# Fitting a nanobody to a PAS domain

How can a binder bury nonpolar surface without leaving nearby charges and backbone groups short of partners once water is displaced? This site poses that problem by mixing hydrophobic side chains with acidic and basic ones. The target is a PAS fold-3 domain-containing protein from Hyphomicrobiales incertae sedis.

Target sequence: MLKDRTSLAIMPMPLPTPAIGTWECELPFEHLTWSDEVYDLFELPRGMRITRSEALGFYTDESRAALETIRAGAIEKQESFTLDLEIHTALGKTRWVRITANIEYRDGVPHRLYGTKQDITAEKTEA

Starting nanobody: QVQLVESGGGLVQVGGSLRLSCVVSGSISFFIRMGWYRQAPGKRREMVADITILGVPNYAGSVKGRFTISRDNAKKTSYLQMNNVKPEDTGVYYCRLKGAYNYWGQGTQVTVSS

All structures and binding effects here are computed, not measured, and may be mistaken.

Numbering is sequential along each chain rather than by an antibody scheme. Target residues are always labelled "target"; all others belong to the nanobody, whose binding loops are CDR1, CDR2 and CDR3. Each mutant is made from and compared with the reference, the best design so far.

## CDR3 and its neighboring loops

What does G99P do in CDR3?

Result: It is predicted to weaken binding greatly. G99 only grazes target L56 and G57, and the mutant cannot be placed reliably. Proline's ring may force a backbone shape that this loop cannot accommodate.

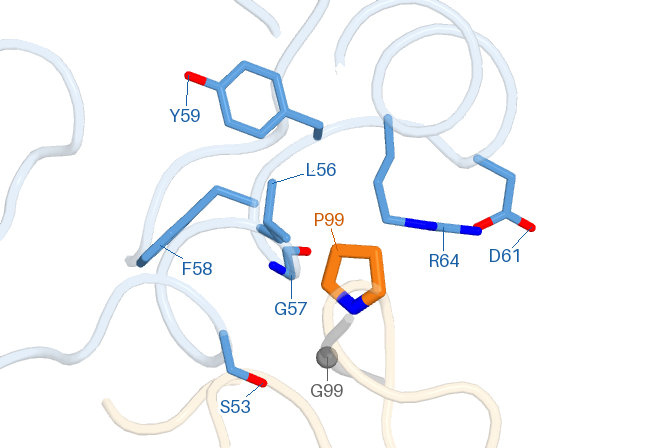
G99P is overlaid on the reference pose near target L56 and G57, with the old side chain gray, the new one orange and target residues blue. Each close-up shows one of several predicted models, with close polar atoms joined by dashes; the discussion ignores those that don't recur across predictions.

How do F30V in CDR1, T52S in CDR2 and A100D in CDR3 fare together?

Result: The calculation strongly disfavors them. In the reference, F30 rests on target E54, T52 hydrogen-bonds to the backbone of target A90, and A100 lies against target S53 and L56. The mutant has no dependable pose. Burying aspartate beside a leucine could be costly, but no single mutation can be blamed.

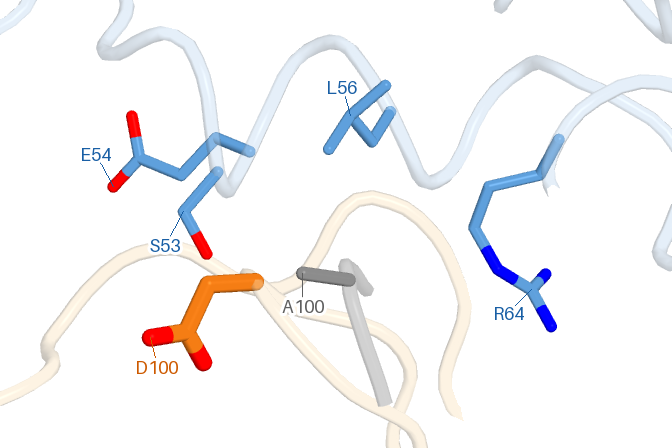
A100D is overlaid on the reference pose near target S53, L56 and R64.

What follows from F30L in CDR1?

Result: Predicted binding is essentially unchanged, and the reference stays. Leucine gives up the ring's contact with target E54 and finds no lasting replacement, suggesting that this contact contributes little.

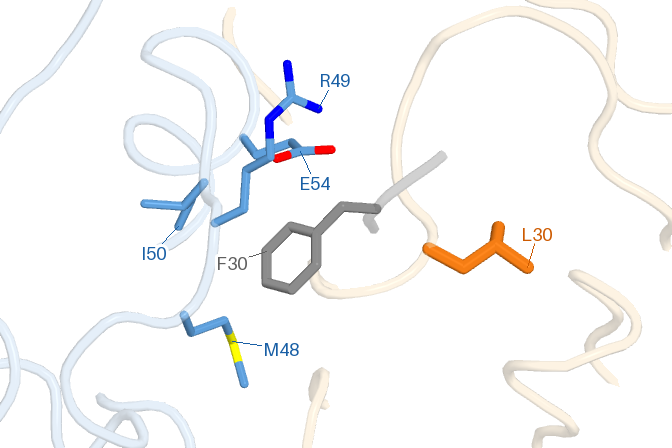
F30L is shown with target M48, I50 and E54.

What does G99A do in CDR3?

Result: It is predicted to strengthen binding greatly, and this mutant becomes the reference. Like glycine, alanine only brushes target L56 and G57. Elsewhere, F30 gains packing against target F58, and K98 gains a hydrogen bond to the backbone of target G57. The added methyl group may steady the loop by limiting backbone freedom.

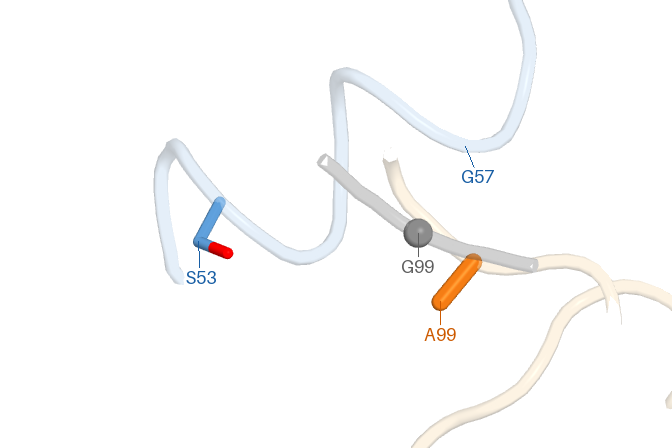
G99A is shown with target S53 and G57.

## CDR1 and the target's helical face

How do S27I, F30V and I32P fare together in CDR1?

Result: The calculation favors the set, and all three are carried forward. Position 27 has no stable contact before or after. V30 keeps the contacts of F30 with target I50, E54 and F58, adds target M48, and hydrogen-bonds through its backbone to target E54, as S29 now does too. P32, like isoleucine, lies against target G57 and F58, while I53 replaces T52 in packing against target A90. Valine and proline may shape the loop to present its backbone, though their separate effects are unknown.

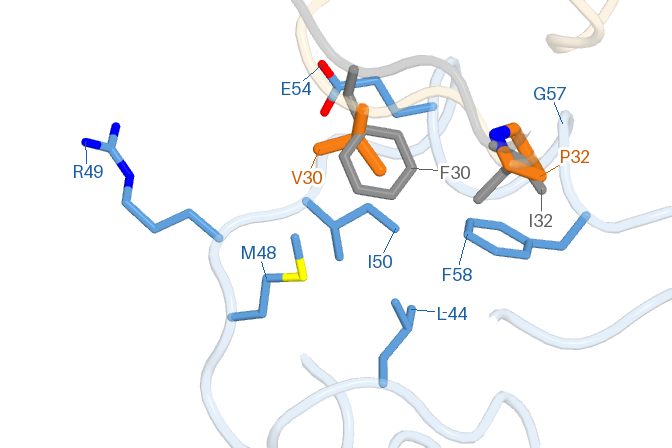
F30V and I32P are shown with target M48, I50, E54, G57 and F58.

What happens with I28V in CDR1?

Result: A large weakening of binding is predicted. Both side chains merely skim target E54. Elsewhere, V30 loses target F58, and hydrogen bonds from K98 to target G57 and from N102 to target D61 disappear, although other contacts form. Any effect therefore seems indirect.

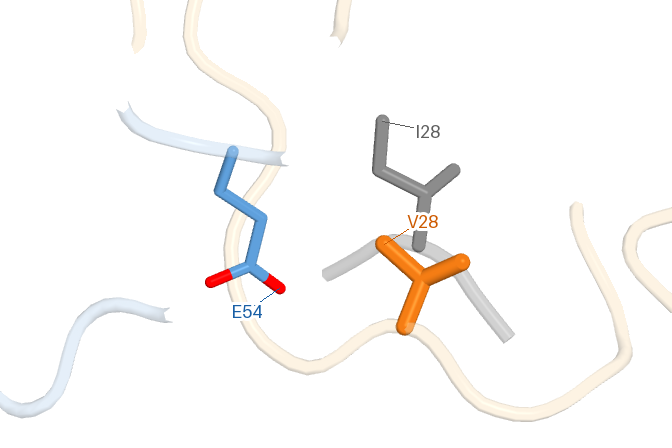
I28V is shown beside target E54.

## Where the loops meet

How does I53L in CDR2 compare with the reference?

Result: It is predicted to strengthen binding and joins the reference. Isoleucine contacts target A90, whereas leucine reaches both target A90 and F58. L54 also gains a backbone-to-backbone hydrogen bond with target A90. Moving the side chain's branch point seems to improve the nonpolar fit enough to outweigh hydrogen bonds lost by K98 and N102.

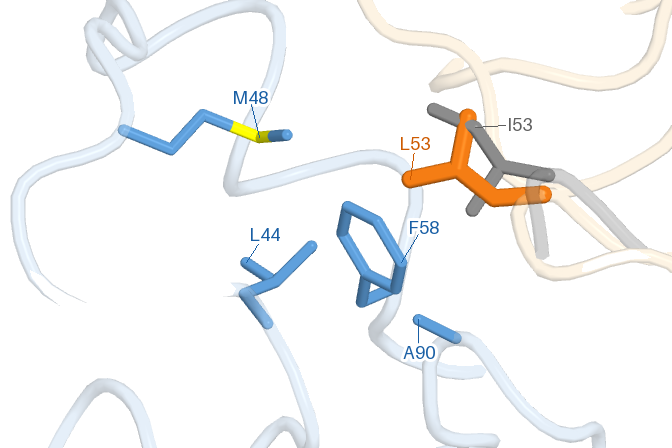
I53L is shown with target L44, M48, F58 and A90.

What does A99L do in CDR3?

Result: It is heavily disfavored by the calculation. Alanine grazes target G57, while leucine presses against target E54. R96 gains a salt bridge to target D61, but T52 loses target L91. A bulky hydrocarbon beside a charged group may fit poorly and shift the binder.

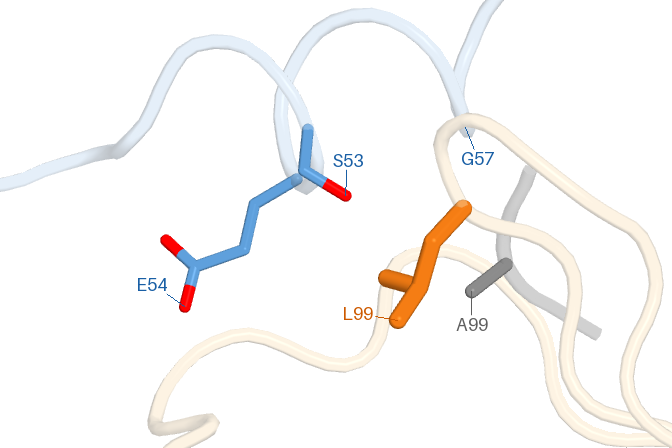
A99L is shown with target S53, E54 and G57.

What comes of combining P32V in CDR1 with L54F and V56P in CDR2?

Result: Binding is predicted to weaken. V32 retains target G57 and F58. F54 keeps its backbone bond to target A90 but trades target L91 for target P45. P56 scarcely reaches target L91, which valine contacts, and T52 loses it too. Reduced packing around that leucine is a plausible cause, though the mutations are not separated.

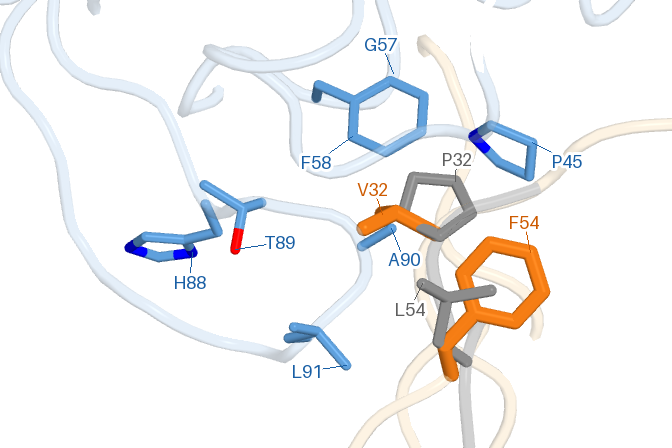
L54F and P32V are shown with target P45, G57, F58, A90 and L91.

How do I27S, V30L and P32I fare together in CDR1?

Result: The calculation disfavors them. S27 loses a faint contact with target E54, and I32 keeps proline's partners, target G57 and F58. L30 reaches target M48 and I50 but leaves target F58. The backbones at positions 29 and 30 stop bonding to target E54, although the S29 side chain now does so. This suggests that the loop's backbone placement matters.

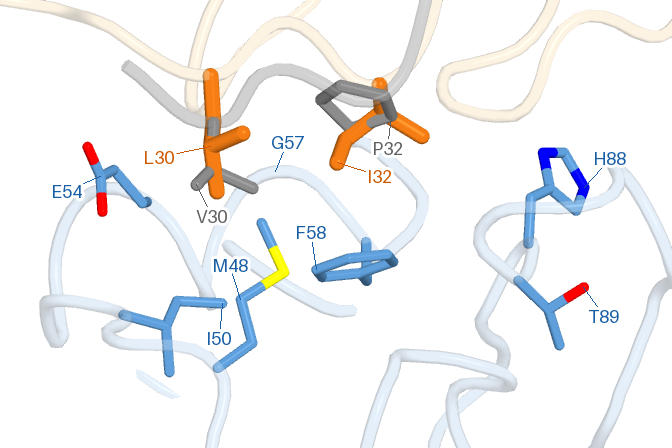
V30L and P32I are shown with target M48, I50, E54, G57 and F58.

What happens with I28H in CDR1?

Result: Predicted binding becomes much weaker. Histidine sits more closely against target E54 than isoleucine does, and K98 and N102 gain hydrogen bonds, while A100 loses target L56. These contacts do not readily explain so large a drop.

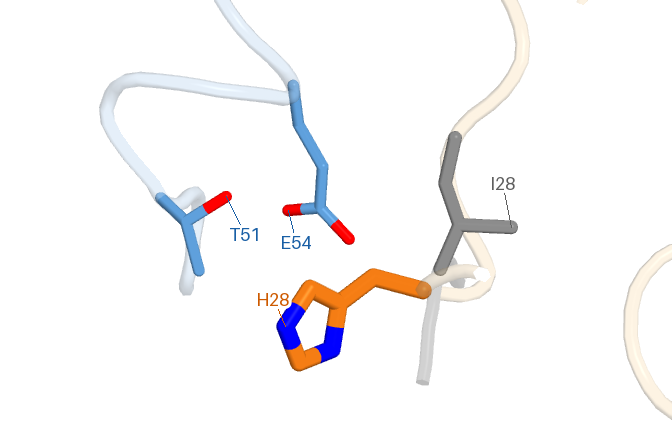
I28H is shown with target T51 and E54.

## CDR2 and the target loop it faces

What does T52S alone do in CDR2?

Result: The calculation finds little difference, so T52 stays. Serine preserves both the hydrogen bond to the backbone of target A90 and the packing against target L91. Both residues carry a hydroxyl, and threonine's extra methyl appears dispensable.

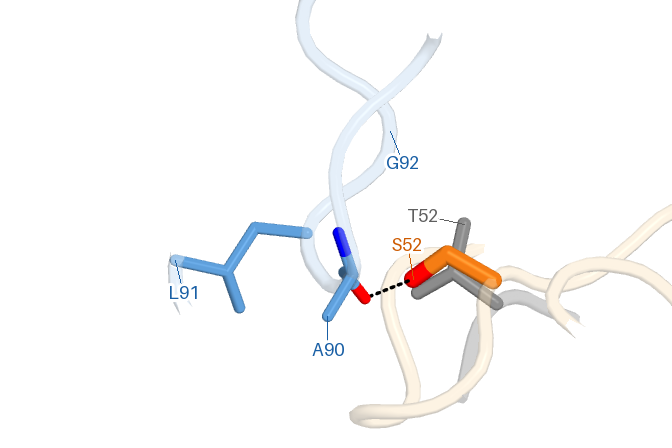
T52S is shown with target A90, L91 and G92.

How does S29N in CDR1 fare with T52I and L54F in CDR2?

Result: The combination is predicted to weaken binding. N29 keeps the backbone bond to target E54. I52 still touches target L91, but positions 52 and 54 both lose their hydrogen bonds to target A90, and V56 loses target L91. New packing of F54 against target L44 and P45 apparently fails to make up the difference.

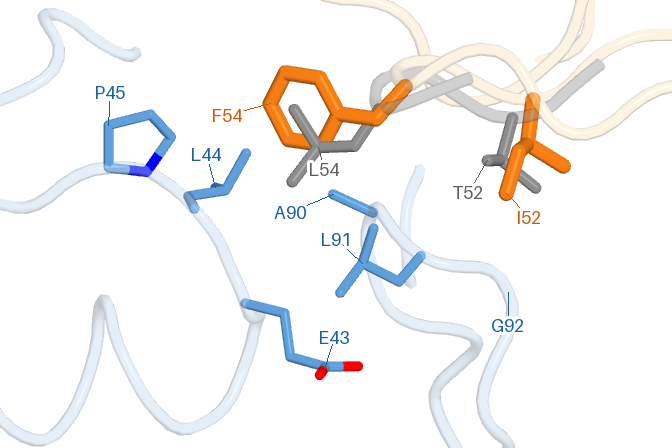
L54F and T52I are shown with target L44, P45, A90 and L91.

What does T52I do by itself?

Result: The calculation strongly disfavors it. Isoleucine maintains contact with target L91 but has no hydroxyl to offer the backbone of target A90, and V56 again loses target L91. Since serine is tolerated, a small hydrogen-bonding side chain seems to be what this position needs.

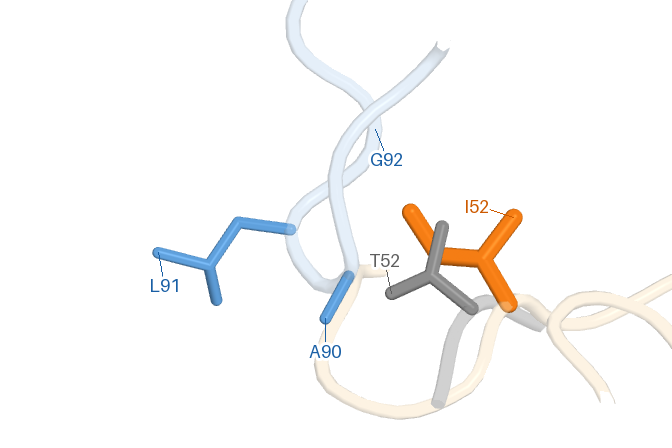
T52I is shown with target A90, L91 and G92.

## Across the three loops

What does I28V in CDR1 do now that the reference carries L53?

Result: Predicted binding holds about level, and I28 is retained. Either residue only skims target E54, while K98 gains hydrogen bonds to the backbones of target G57 and Y59. The same mutation is strongly disfavored alongside I53, so its effect appears to depend on context.

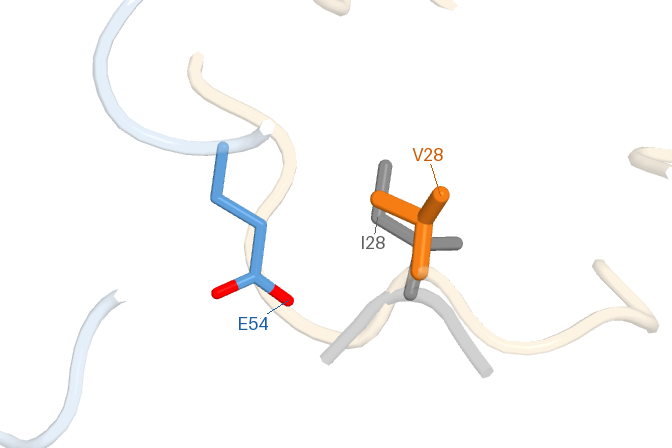
I28V is shown beside target E54.

How does A99S in CDR3 compare?

Result: It is neither favored nor disfavored by the calculation, and A99 stays. Serine brushes target G57 just as alanine does. Taken together, the mutants at this position suggest a need for a small residue that is less flexible than glycine but lacks proline's ring.

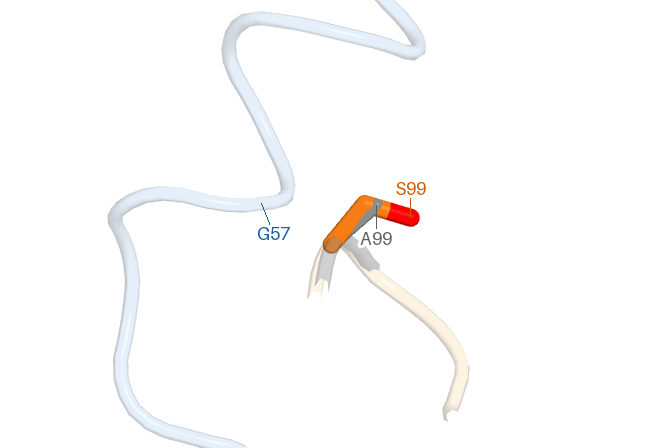
A99S is shown beside target G57.

What follows from L54N in CDR2?

Result: Binding is predicted to weaken sharply. Leucine covers target A90 and L91 while its backbone bonds to target A90; with asparagine, no trustworthy arrangement emerges. A polar amide probably makes a poor partner for this nonpolar patch.

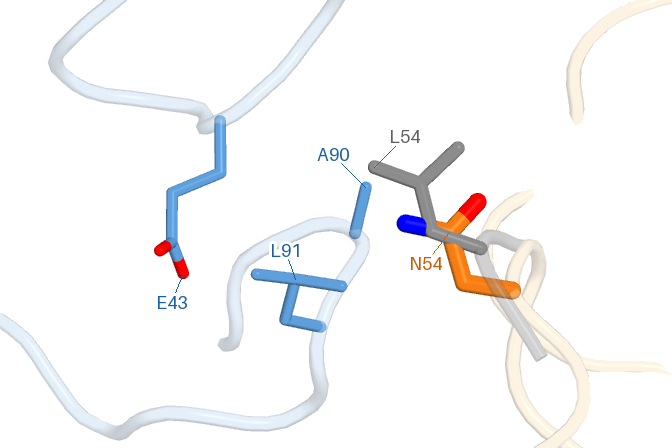
L54N is shown with target E43, A90 and L91.

What does V30K do in CDR1?

Result: The calculation disfavors it by a wide margin. Lysine keeps the backbone bond to target E54, reaches target M48 and hydrogen-bonds to the backbone of target R49, but leaves target F58. T52 also loses target L91, and L53 loses target A90. The long, charged chain may disturb nonpolar packing that is worth more than its new contacts.

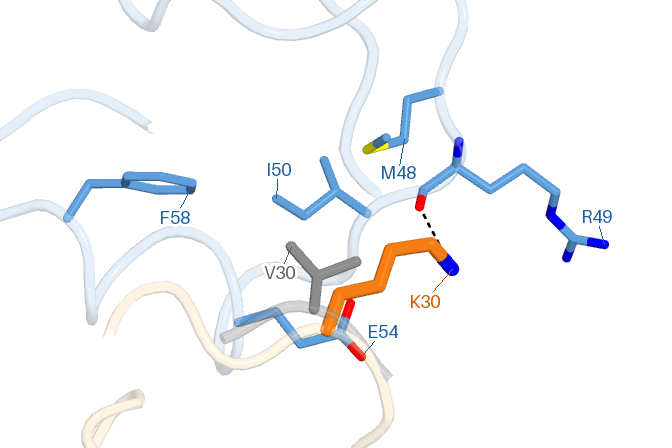
V30K is shown with target M48, R49, E54 and F58.

## The whole interface

The best design carries S27I, F30V, I32P, I53L and G99A. It is predicted to bind much more strongly than the starting nanobody, and its interface is modelled with confidence.

Final nanobody: QVQLVESGGGLVQVGGSLRLSCVVSGIISVFPRMGWYRQAPGKRREMVADITLLGVPNYAGSVKGRFTISRDNAKKTSYLQMNNVKPEDTGVYYCRLKAAYNYWGQGTQVTVSS

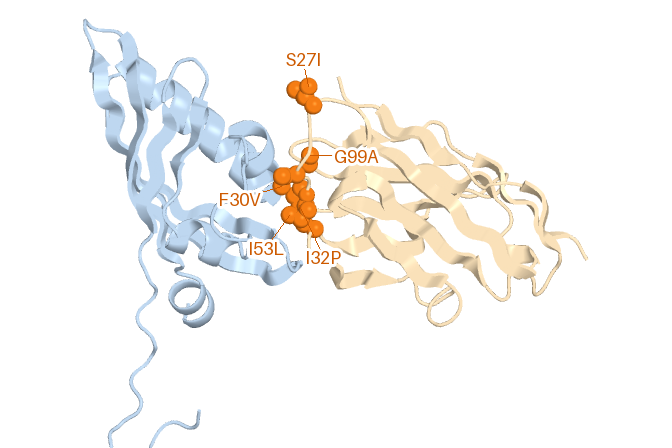
The final complex shows the target in pale blue and the binder in pale orange, with side chains that differ from the start as orange spheres.

In CDR1, the predictions favor backbone hydrogen bonds from positions 29 and 30 to target E54, with compact V30 and P32 against target F58. These two residues are favored as a set with I27. Lysine at 30 and histidine at 28 are disfavored, and valine at 28 is at best neutral.

In CDR2, they favor threonine or serine at 52 to bond with the backbone of target A90, leucine at 53 to span target F58 and A90, and nonpolar L54 and V56 against target L91. They argue against isoleucine at 52 and asparagine at 54.

In CDR3, K98 forms a salt bridge with target D61, while A100 rests on target L56 and bonds through its backbone to target R64; neither is mutated in isolation. Between them, the predictions favor alanine or serine at 99, with glycine, proline and leucine best avoided.